The binder, a nanobody, covers a patch of thioredoxin from Bowdeniella nasicola that runs from the loop bearing an exposed tryptophan, across a short helix, to a neighbouring stretch of loop with accessible backbone.

Target sequence: MRLLKKLLGVDKPTVTVEATEETLAELVTARKLVLVDFWATWCGPCTRFSPIFEDVAKSLADDDTVGFVAVDIDQCPQAAAEYGIQSVPTVLAFVDGTPTAQMGPGSRAQLEAFIAKLHGVAGVC

Starting nanobody: QVQLQESGGGLVQAGGSLRLSCAASGSSISGNYAGWYRQAPGKQREFVAISYKGGTKYAGSVKGRFTISRDNAKNTVYLQMNSLEPEDTAVYYCNVFDDGRRYWGQGTQVTVSA

Computed backbone of the complex, before any changes:
């Protein structure tokens, strides 16, 4: 098991799915609750928030009712404009494929509270 | 305080060219995300071109015909539009991100006649 974990790169897997202009629509309907992190490489606060988003995604990796998606606005300018993204980072939450709530950068506890509230709306808790 | 003013729109025949300008005040656009979007009557606003730290990106419908560029000394971003087609008729908006927040201009009308 230890050698197999080394060979599989246990320290590498991200749970968050990177979207493209073409895949985002399917990704936001794939689970009851989908969180989408809109970010950019030039965005300083994104550097601090992206690891938090991924850590929470990993903590919920076994929960098949929630999904975590990332959108680089430099690579997906149409999607960012279509969803009205006015700042980065922004987390936009989709419940049953419908944009329902958003939050800016925050602590892990704030992101977890945001998700918990939305689990109640989605009827998953 | 960030303000964007587009100019250079107008009426042009198909096959013609226009150069749009977007002058920024209240923020330096050097090295930041700057882009052009357009909206035709009855349609959603659509991406045209962006210039960012990693390079440039174009919508497929304008690639090869349009070129985004900057003049950092004038704090201005440009869109050179060549081989214009009637389908390019729209209000063109520039936008920038400054300190992680998006700002839009008021737009400039481009009309391409057959």
């Amino acid at each position: 098991m230890r050698l197999l974990k080394k060979l599989l790169g246990v320290d590498k897997p991200t749970v968050t799915v990177e979207a493209t202009e073409e895949t985002l629509a399917e990704l936001v309907t794939a689970r009851k609750l989908v969180l989408v992190d809109f970010w950019a490489t030039w965005c300083g606060p994104c550097t601090r928030f992206s690891p938090i988003f991924e850590d929470v995604a990993k903590s919920l990796a076994d929960d098949d009712t929630v999904g975590f998606v990332a959108v680089d606005i430099d690579q997906c300018p149409q999607a960012a404009a279509e969803y009205g993204i006015q700042s980065v980072p922004t987390v936009l939450a989709f419940v049953d494929g419908t944009p329902t709530a958003q939050m800016g950068p925050g602590s892990r506890a704030q992101l977890e509270a945001f998700i918990a509230k939305l689990h109640g709306v989605a009827g998953v808790c | 305080q960030v303000q964007l003013q587009e100019s250079g729109g107008g009426l042009v025949q198909a096959g013609g060219s226009l150069r749009l300008s977007c002058a920024a005040s209240g923020s330096s656009i050097s090295g930041n995300y700057a882009g052009w979007y357009r909206q035709a009557p009855g349609k959603q606003r659509e991406f045209v071109a962006i210039s960012y730290k990693g390079g440039t990106k174009y919508a497929g419908s304008v690639k090869g015909r349009f070129t985004i560029s900057r003049d950092n000394a004038k704090n201005t971003v440009y869109l050179q539009m060549n081989s214009l087609e009637p389908e390019d008729t729209a209000v063109y908006y520039c936008n920038v991100f400054d300190d992680g927040r998006r700002y839009w201009g008021q737009g400039t009308q481009v009309t391409v006649s057959a």

All structures and outcomes here are computed predictions, untested by experiment. Numbering runs sequentially along each chain rather than following an antibody scheme.

At the start, the binder's framework residues Tyr37, Arg45 and Phe47 meet the target helix around Pro77 and Gln78, while its CDR loops reach the surrounding surface. Each variant edits the binder and is compared with the incumbent, the best design so far.

## Variant 1

Q: Binder Tyr52 in CDR2 packs against target Asp74 and hydrogen-bonds to Gln75. Gly100 in CDR3 pairs its backbone with that of target Val88. What do Y52H and G100N do?

A: They are predicted to improve binding greatly, and both carry forward. His52 keeps only the Asp74 contact, while Asn100 keeps the backbone bond and also packs against Val88. That added packing may help, but neither edit is tested separately here.

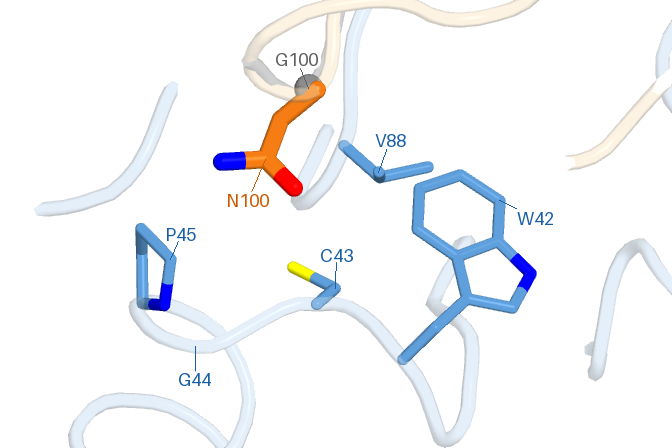
G100N near target Trp42, Cys43 and Val88, with the old side chain gray, the new one orange and target residues blue. Throughout, dashed lines are the polar contacts of just the one model drawn; the description keeps to bonds found in a majority of the models.

## Variant 2

Q: Binder Phe97 in CDR3 rests against target Trp42, Ile73, Ser87 and Val88, and Asn100 also contacts Val88. How do F97L and N100T fare?

A: The pair is predicted to impair binding severely, leaving no reliable pose. Leucine may underfill this largely hydrophobic spot, or branched threonine may strain the loop.

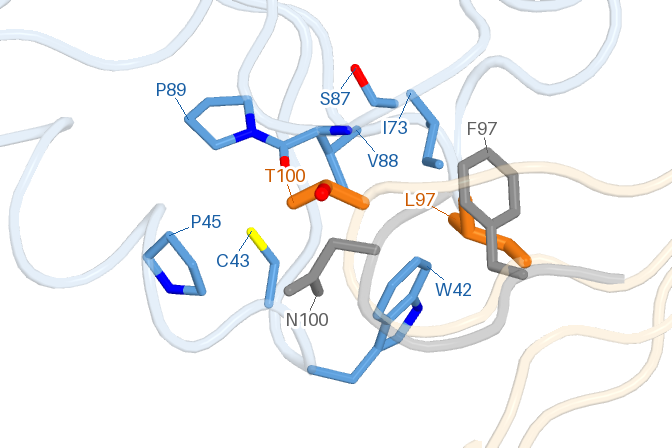
F97L and N100T overlaid on the incumbent's pose, near target Trp42, Ile73 and Val88.

## Variant 3

Q: Binder Tyr33 in CDR1 and Phe97 both lean on target Trp42. What follows from Y33T with F97S?

A: Binding is predicted to be much impaired. Thr33 hydrogen-bonds to target Trp42 and Asp74, but Ser97 touches only Trp42, and binder Tyr37 and Lys57 lose interactions with target Pro77. The new polar bonds probably cannot repay the lost packing.

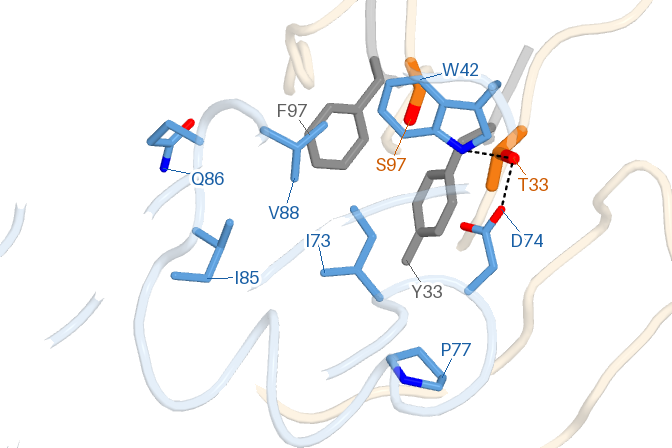
Y33T and F97S near target Trp42, Ile73 and Asp74.

## Variant 4

Q: What if Y33D alone replaces the binder ring that rests on target Trp42?

A: The edit is predicted to impair binding sharply, and no trustworthy complex emerges. A negative charge so near target Asp74 is plausibly repelled.

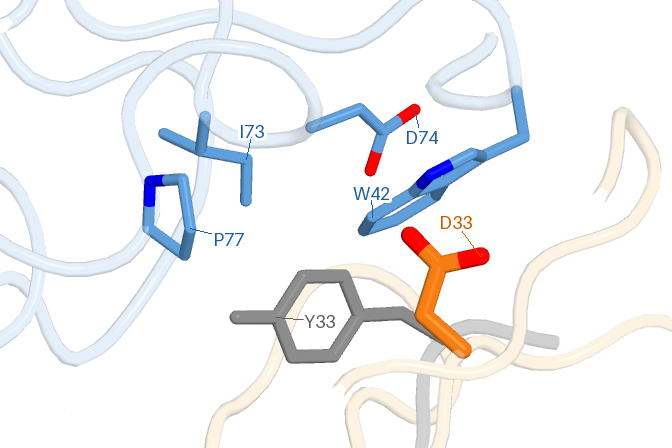
Y33D overlaid on the incumbent's pose, near target Trp42 and Asp74.

## Variant 5

Q: Binder Arg102 in CDR3 hydrogen-bonds to the backbone of target Ile85 and Gln86 and packs against Gln86. How does R102K fare with F97M, at the contact with target Trp42 and Ile73?

A: A large impairment of binding is predicted, with the pose uncertain. Hydrophobicity and charge are preserved, so side-chain shape may matter at either site.

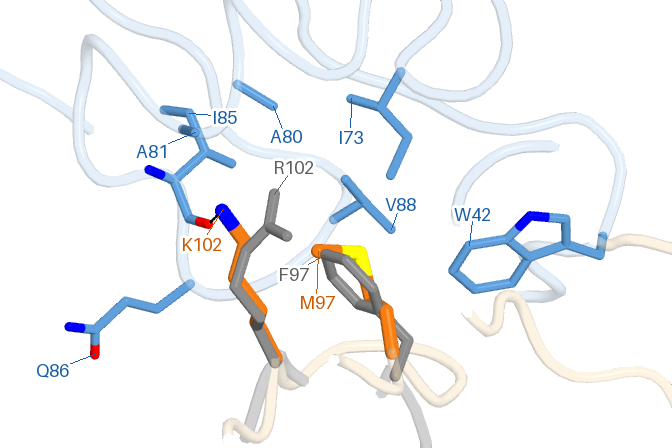
F97M and R102K near target Trp42, Ile73, Ile85 and Gln86.

## Variant 6

Q: Binder Tyr33 touches target Trp42, and Asn100 touches target Val88. What comes of Y33S with N100L?

A: Together they are predicted to impair binding heavily. Without a dependable pose, contacts cannot show which edit is responsible.

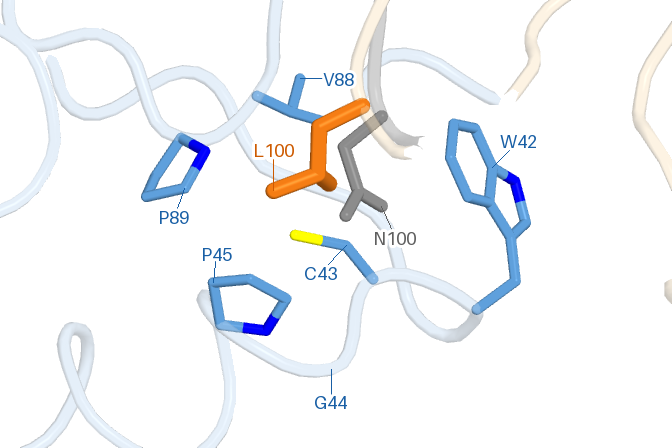
N100L overlaid on the incumbent's pose, near target Cys43, Pro45 and Val88.

## Variant 7

Q: Binder Ile50 in CDR2 lies against target Asp74 and Pro77. What does I50Y do?

A: It is predicted to improve binding and joins the incumbent. Tyr50 packs against Asp74 and hydrogen-bonds to its backbone, while binder His52 gains a bond to Asp74 and contact with target Trp42. These polar links probably outweigh some packing lost at target Pro77, Gln78 and Val88.

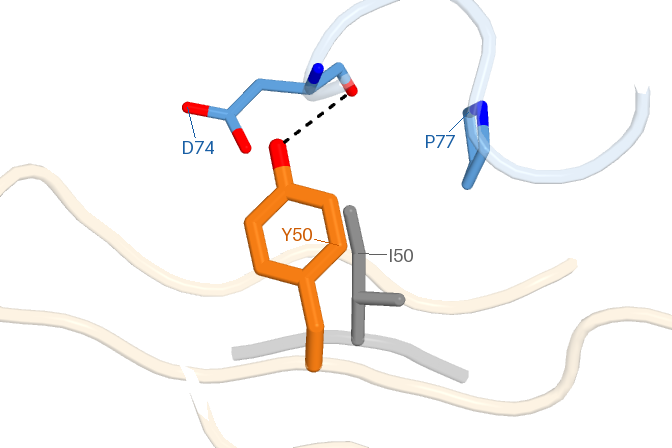
I50Y beside target Asp74 and Pro77.

## Variant 8

Q: Binder Lys57 in CDR2 touches target Pro77, and Asn100 now contacts target Cys43 as well as Val88. How do K57T and N100I fare?

A: They are predicted to impair binding greatly, and the binder finds no convincing placement. Threonine may be too short, or isoleucine too bulky near the paired backbones.

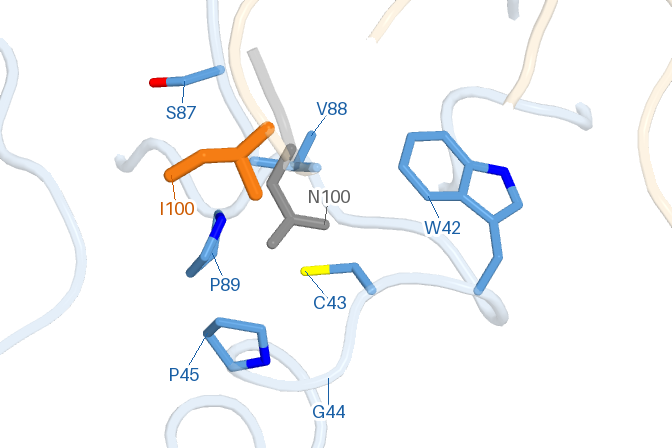
N100I overlaid on the incumbent's pose, near target Cys43 and Val88.

## Variant 9

Q: Binder His52 contacts target Trp42 and bonds to Asp74, while Arg101 in CDR3 only grazes target Gln86 and Ser87. What about H52V with R101L?

A: Binding is predicted to be severely impaired, with no credible pose. Valine's side chain cannot hydrogen-bond to Asp74, a possible cause, though R101L may contribute.

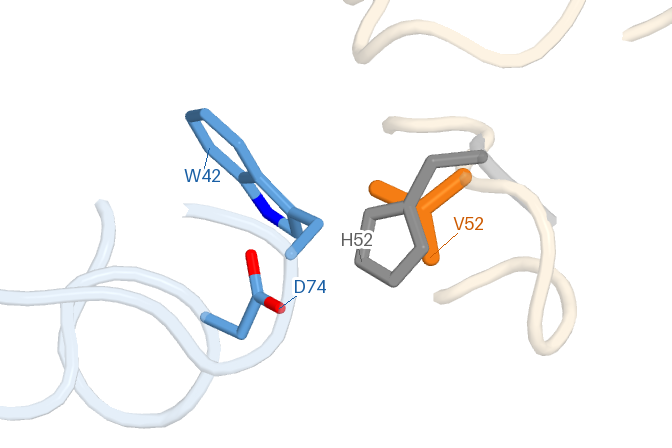
H52V overlaid on the incumbent's pose, near target Trp42 and Asp74.

## Variant 10

Q: H52Y restores the starting residue where binder His52 meets target Trp42 and Asp74. What happens?

A: This reversal is predicted to impair binding greatly, and the pose becomes unreliable. With binder Tyr50 now nearby, the smaller histidine may fit better beside Asp74.

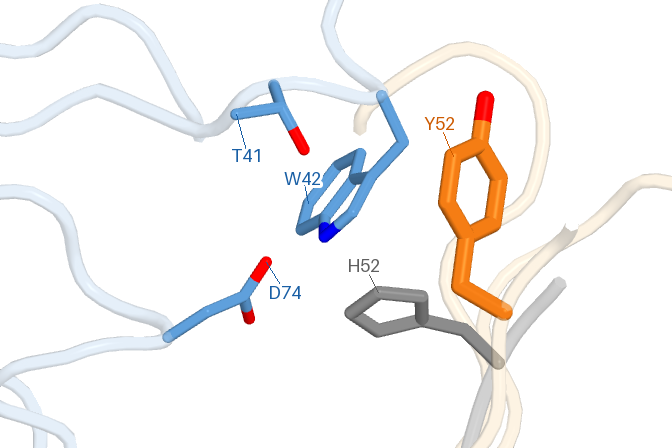
H52Y near target Thr41, Trp42 and Asp74.

## Variant 11

Q: Binder Tyr33 still packs against target Trp42. What does Y33S do by itself?

A: It is predicted to improve binding and is kept. Ser33 still touches Trp42 and hydrogen-bonds to both it and target Asp74. Binder Tyr50 gains a bond to Asp74 and packing against target Pro77, although framework backbone bonds to target Gln78 disappear. A small, neutral hydroxyl seems to suit this spot. Variant 6 may therefore have suffered from N100L, though it also lacked Tyr50.

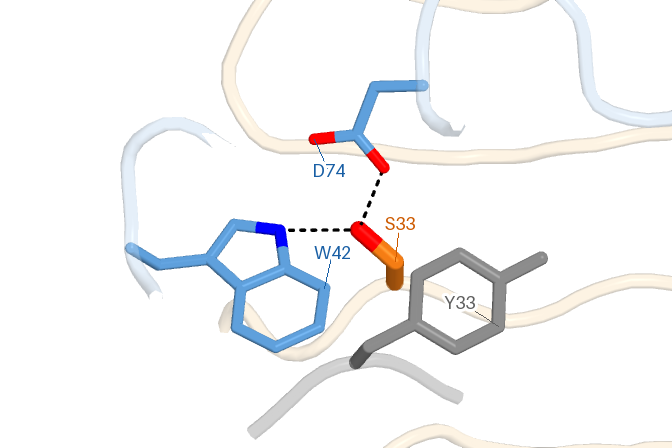
Y33S beside target Trp42 and Asp74.

## Variant 12

Q: Binder Arg102 packs against target Ala81 and Gln86 and bonds to the backbone of Ile85 and Gln86. How does R102Y fare?

A: A large impairment of binding is predicted, without a settled pose. A rigid ring probably cannot mimic arginine's flexible reach to the target backbone.

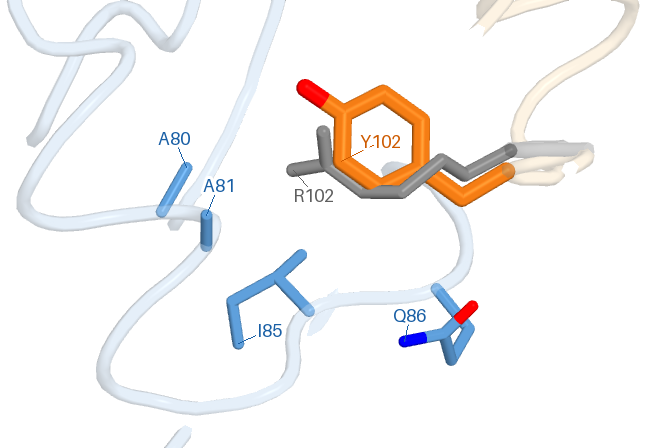
R102Y overlaid on the incumbent's pose, near target Ala81, Ile85 and Gln86.

## Variant 13

Q: Binder Tyr50 bonds to target Asp74 and packs against it and Pro77. What does Y50H change?

A: Binding is predicted to stay about the same, so the incumbent stands. His50 makes the same contacts, suggesting that either polar ring serves.

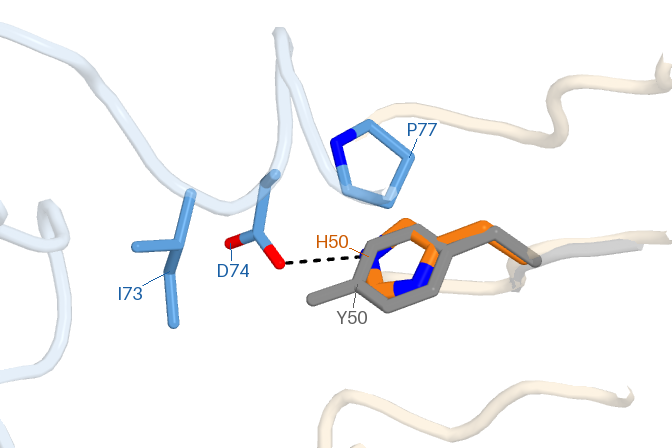
Y50H beside target Asp74 and Pro77.

## Variant 14

Q: Binder Phe97 sits against target Trp42 and Ile73, while Asn100 touches target Cys43 and pairs with the Val88 backbone. What do F97E and N100F do?

A: They are predicted to impair binding drastically, and no firm pose results. Burying glutamate against hydrophobic residues is likely costly, and Phe100 may crowd the loop.

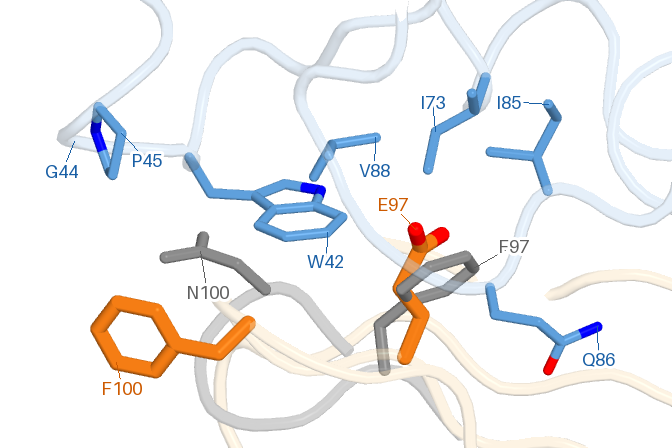
F97E and N100F overlaid on the incumbent's pose, near target Trp42, Ile73 and Val88.

## Variant 15

Q: How does Y50L fare, where binder Tyr50 touches target Pro77 and bonds to Asp74?

A: It is predicted to impair binding. Leu50 packs against both residues but loses the hydrogen bond, and binder Arg102 slips off target Ala81, although framework bonds to target Gln78 return. Alongside the isoleucine and histidine results, this suggests that the bond to Asp74 matters.

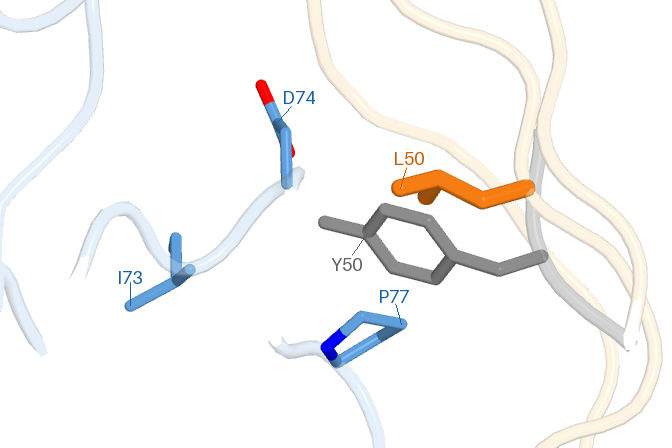
Y50L beside target Asp74 and Pro77.

## Variant 16

Q: Binder Arg102 spans target Ala81, Ile85 and Gln86. What follows from R102N?

A: Binding is predicted to be greatly impaired, with the binder's position in doubt. Asparagine can donate hydrogen bonds, but it is uncharged and probably too short.

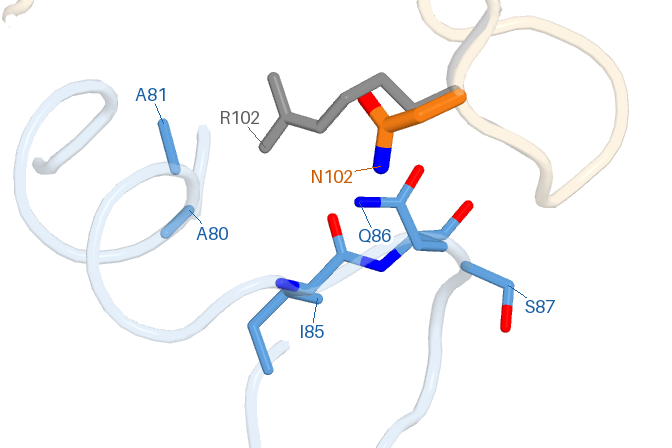
R102N overlaid on the incumbent's pose, near target Ala81, Ile85 and Gln86.

## Variant 17

Q: What does F97I alone do, where binder Phe97 meets target Trp42 and Ile73?

A: It is predicted to impair binding severely and yields no reliable complex. Hydrophobicity alone seems insufficient, and the flat aromatic ring probably matters, consistent with every paired edit here.

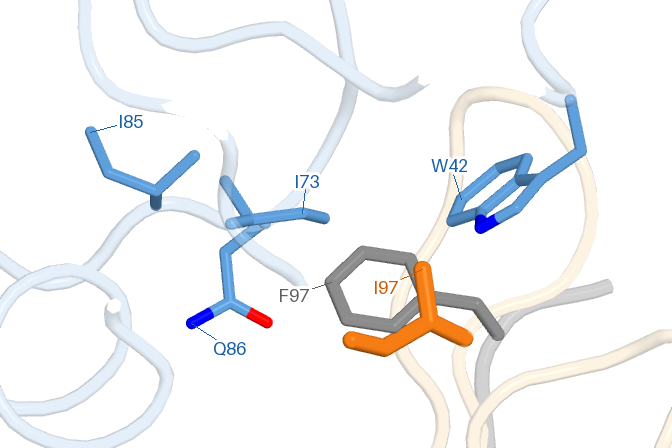
F97I overlaid on the incumbent's pose, near target Trp42 and Ile73.

## Variant 18

Q: How does R102K fare alone, at binder Arg102's contacts with target Ala81, Ile85 and Gln86?

A: Lysine is predicted to impair binding, though less than tyrosine or asparagine. It keeps the bonds to Ile85 and Gln86 but loses Ala81, and binder Tyr37 loses its bond to target Pro77. Length and charge seem to preserve the pose, with arginine's broader tip adding packing.

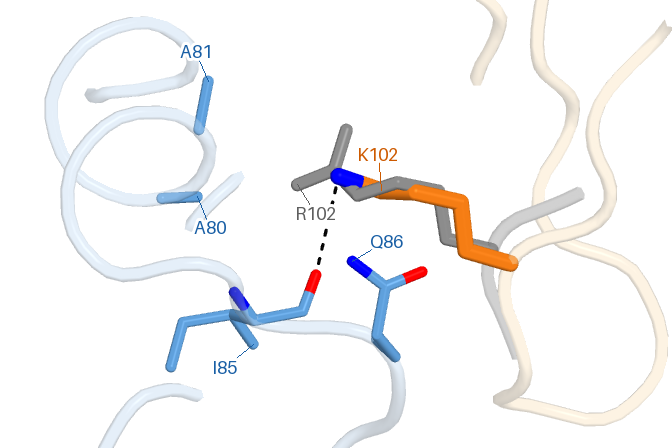
R102K near target Ala81, Ile85 and Gln86.

## What the target wants

The best design is variant 11, carrying Y33S, I50Y, Y52H and G100N. It has a confidently modelled interface and is predicted to bind far better than the start.

Final nanobody: QVQLQESGGGLVQAGGSLRLSCAASGSSISGNSAGWYRQAPGKQREFVAYSHKGGTKYAGSVKGRFTISRDNAKNTVYLQMNSLEPEDTAVYYCNVFDDNRRYWGQGTQVTVSA

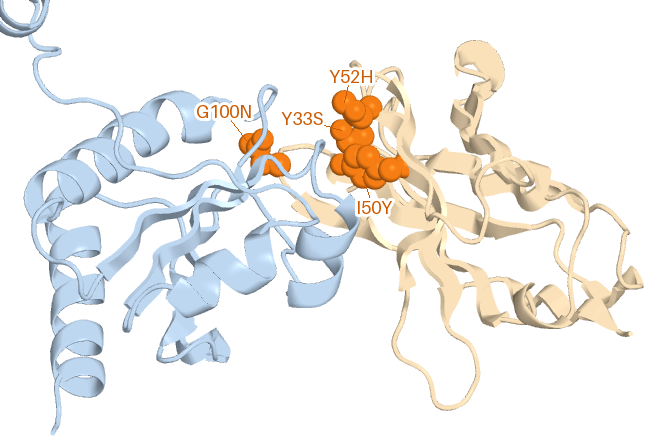
The whole final complex, with the target pale blue, the binder pale orange and side chains that differ from the start as orange spheres.

The predictions favor binder Phe97 against target Trp42 and Ile73, and Arg102 along target Ala81, Ile85 and Gln86. Around target Asp74 they favor neutral hydrogen-bonding side chains: serine at binder position 33, tyrosine or histidine at 50, and histidine at 52. Binder Asn100 pairs with the backbone of target Val88, though its own contribution is never isolated. Binder Tyr37, Phe47 and Lys57 cover the target around Pro77.

The predictions argue against aspartate at binder position 33, a purely aliphatic residue at 50, tyrosine at 52 alongside Tyr50, and any of the tested replacements for Phe97 or Arg102. Branched or bulky residues at 100 also look risky, but they appear only in paired edits.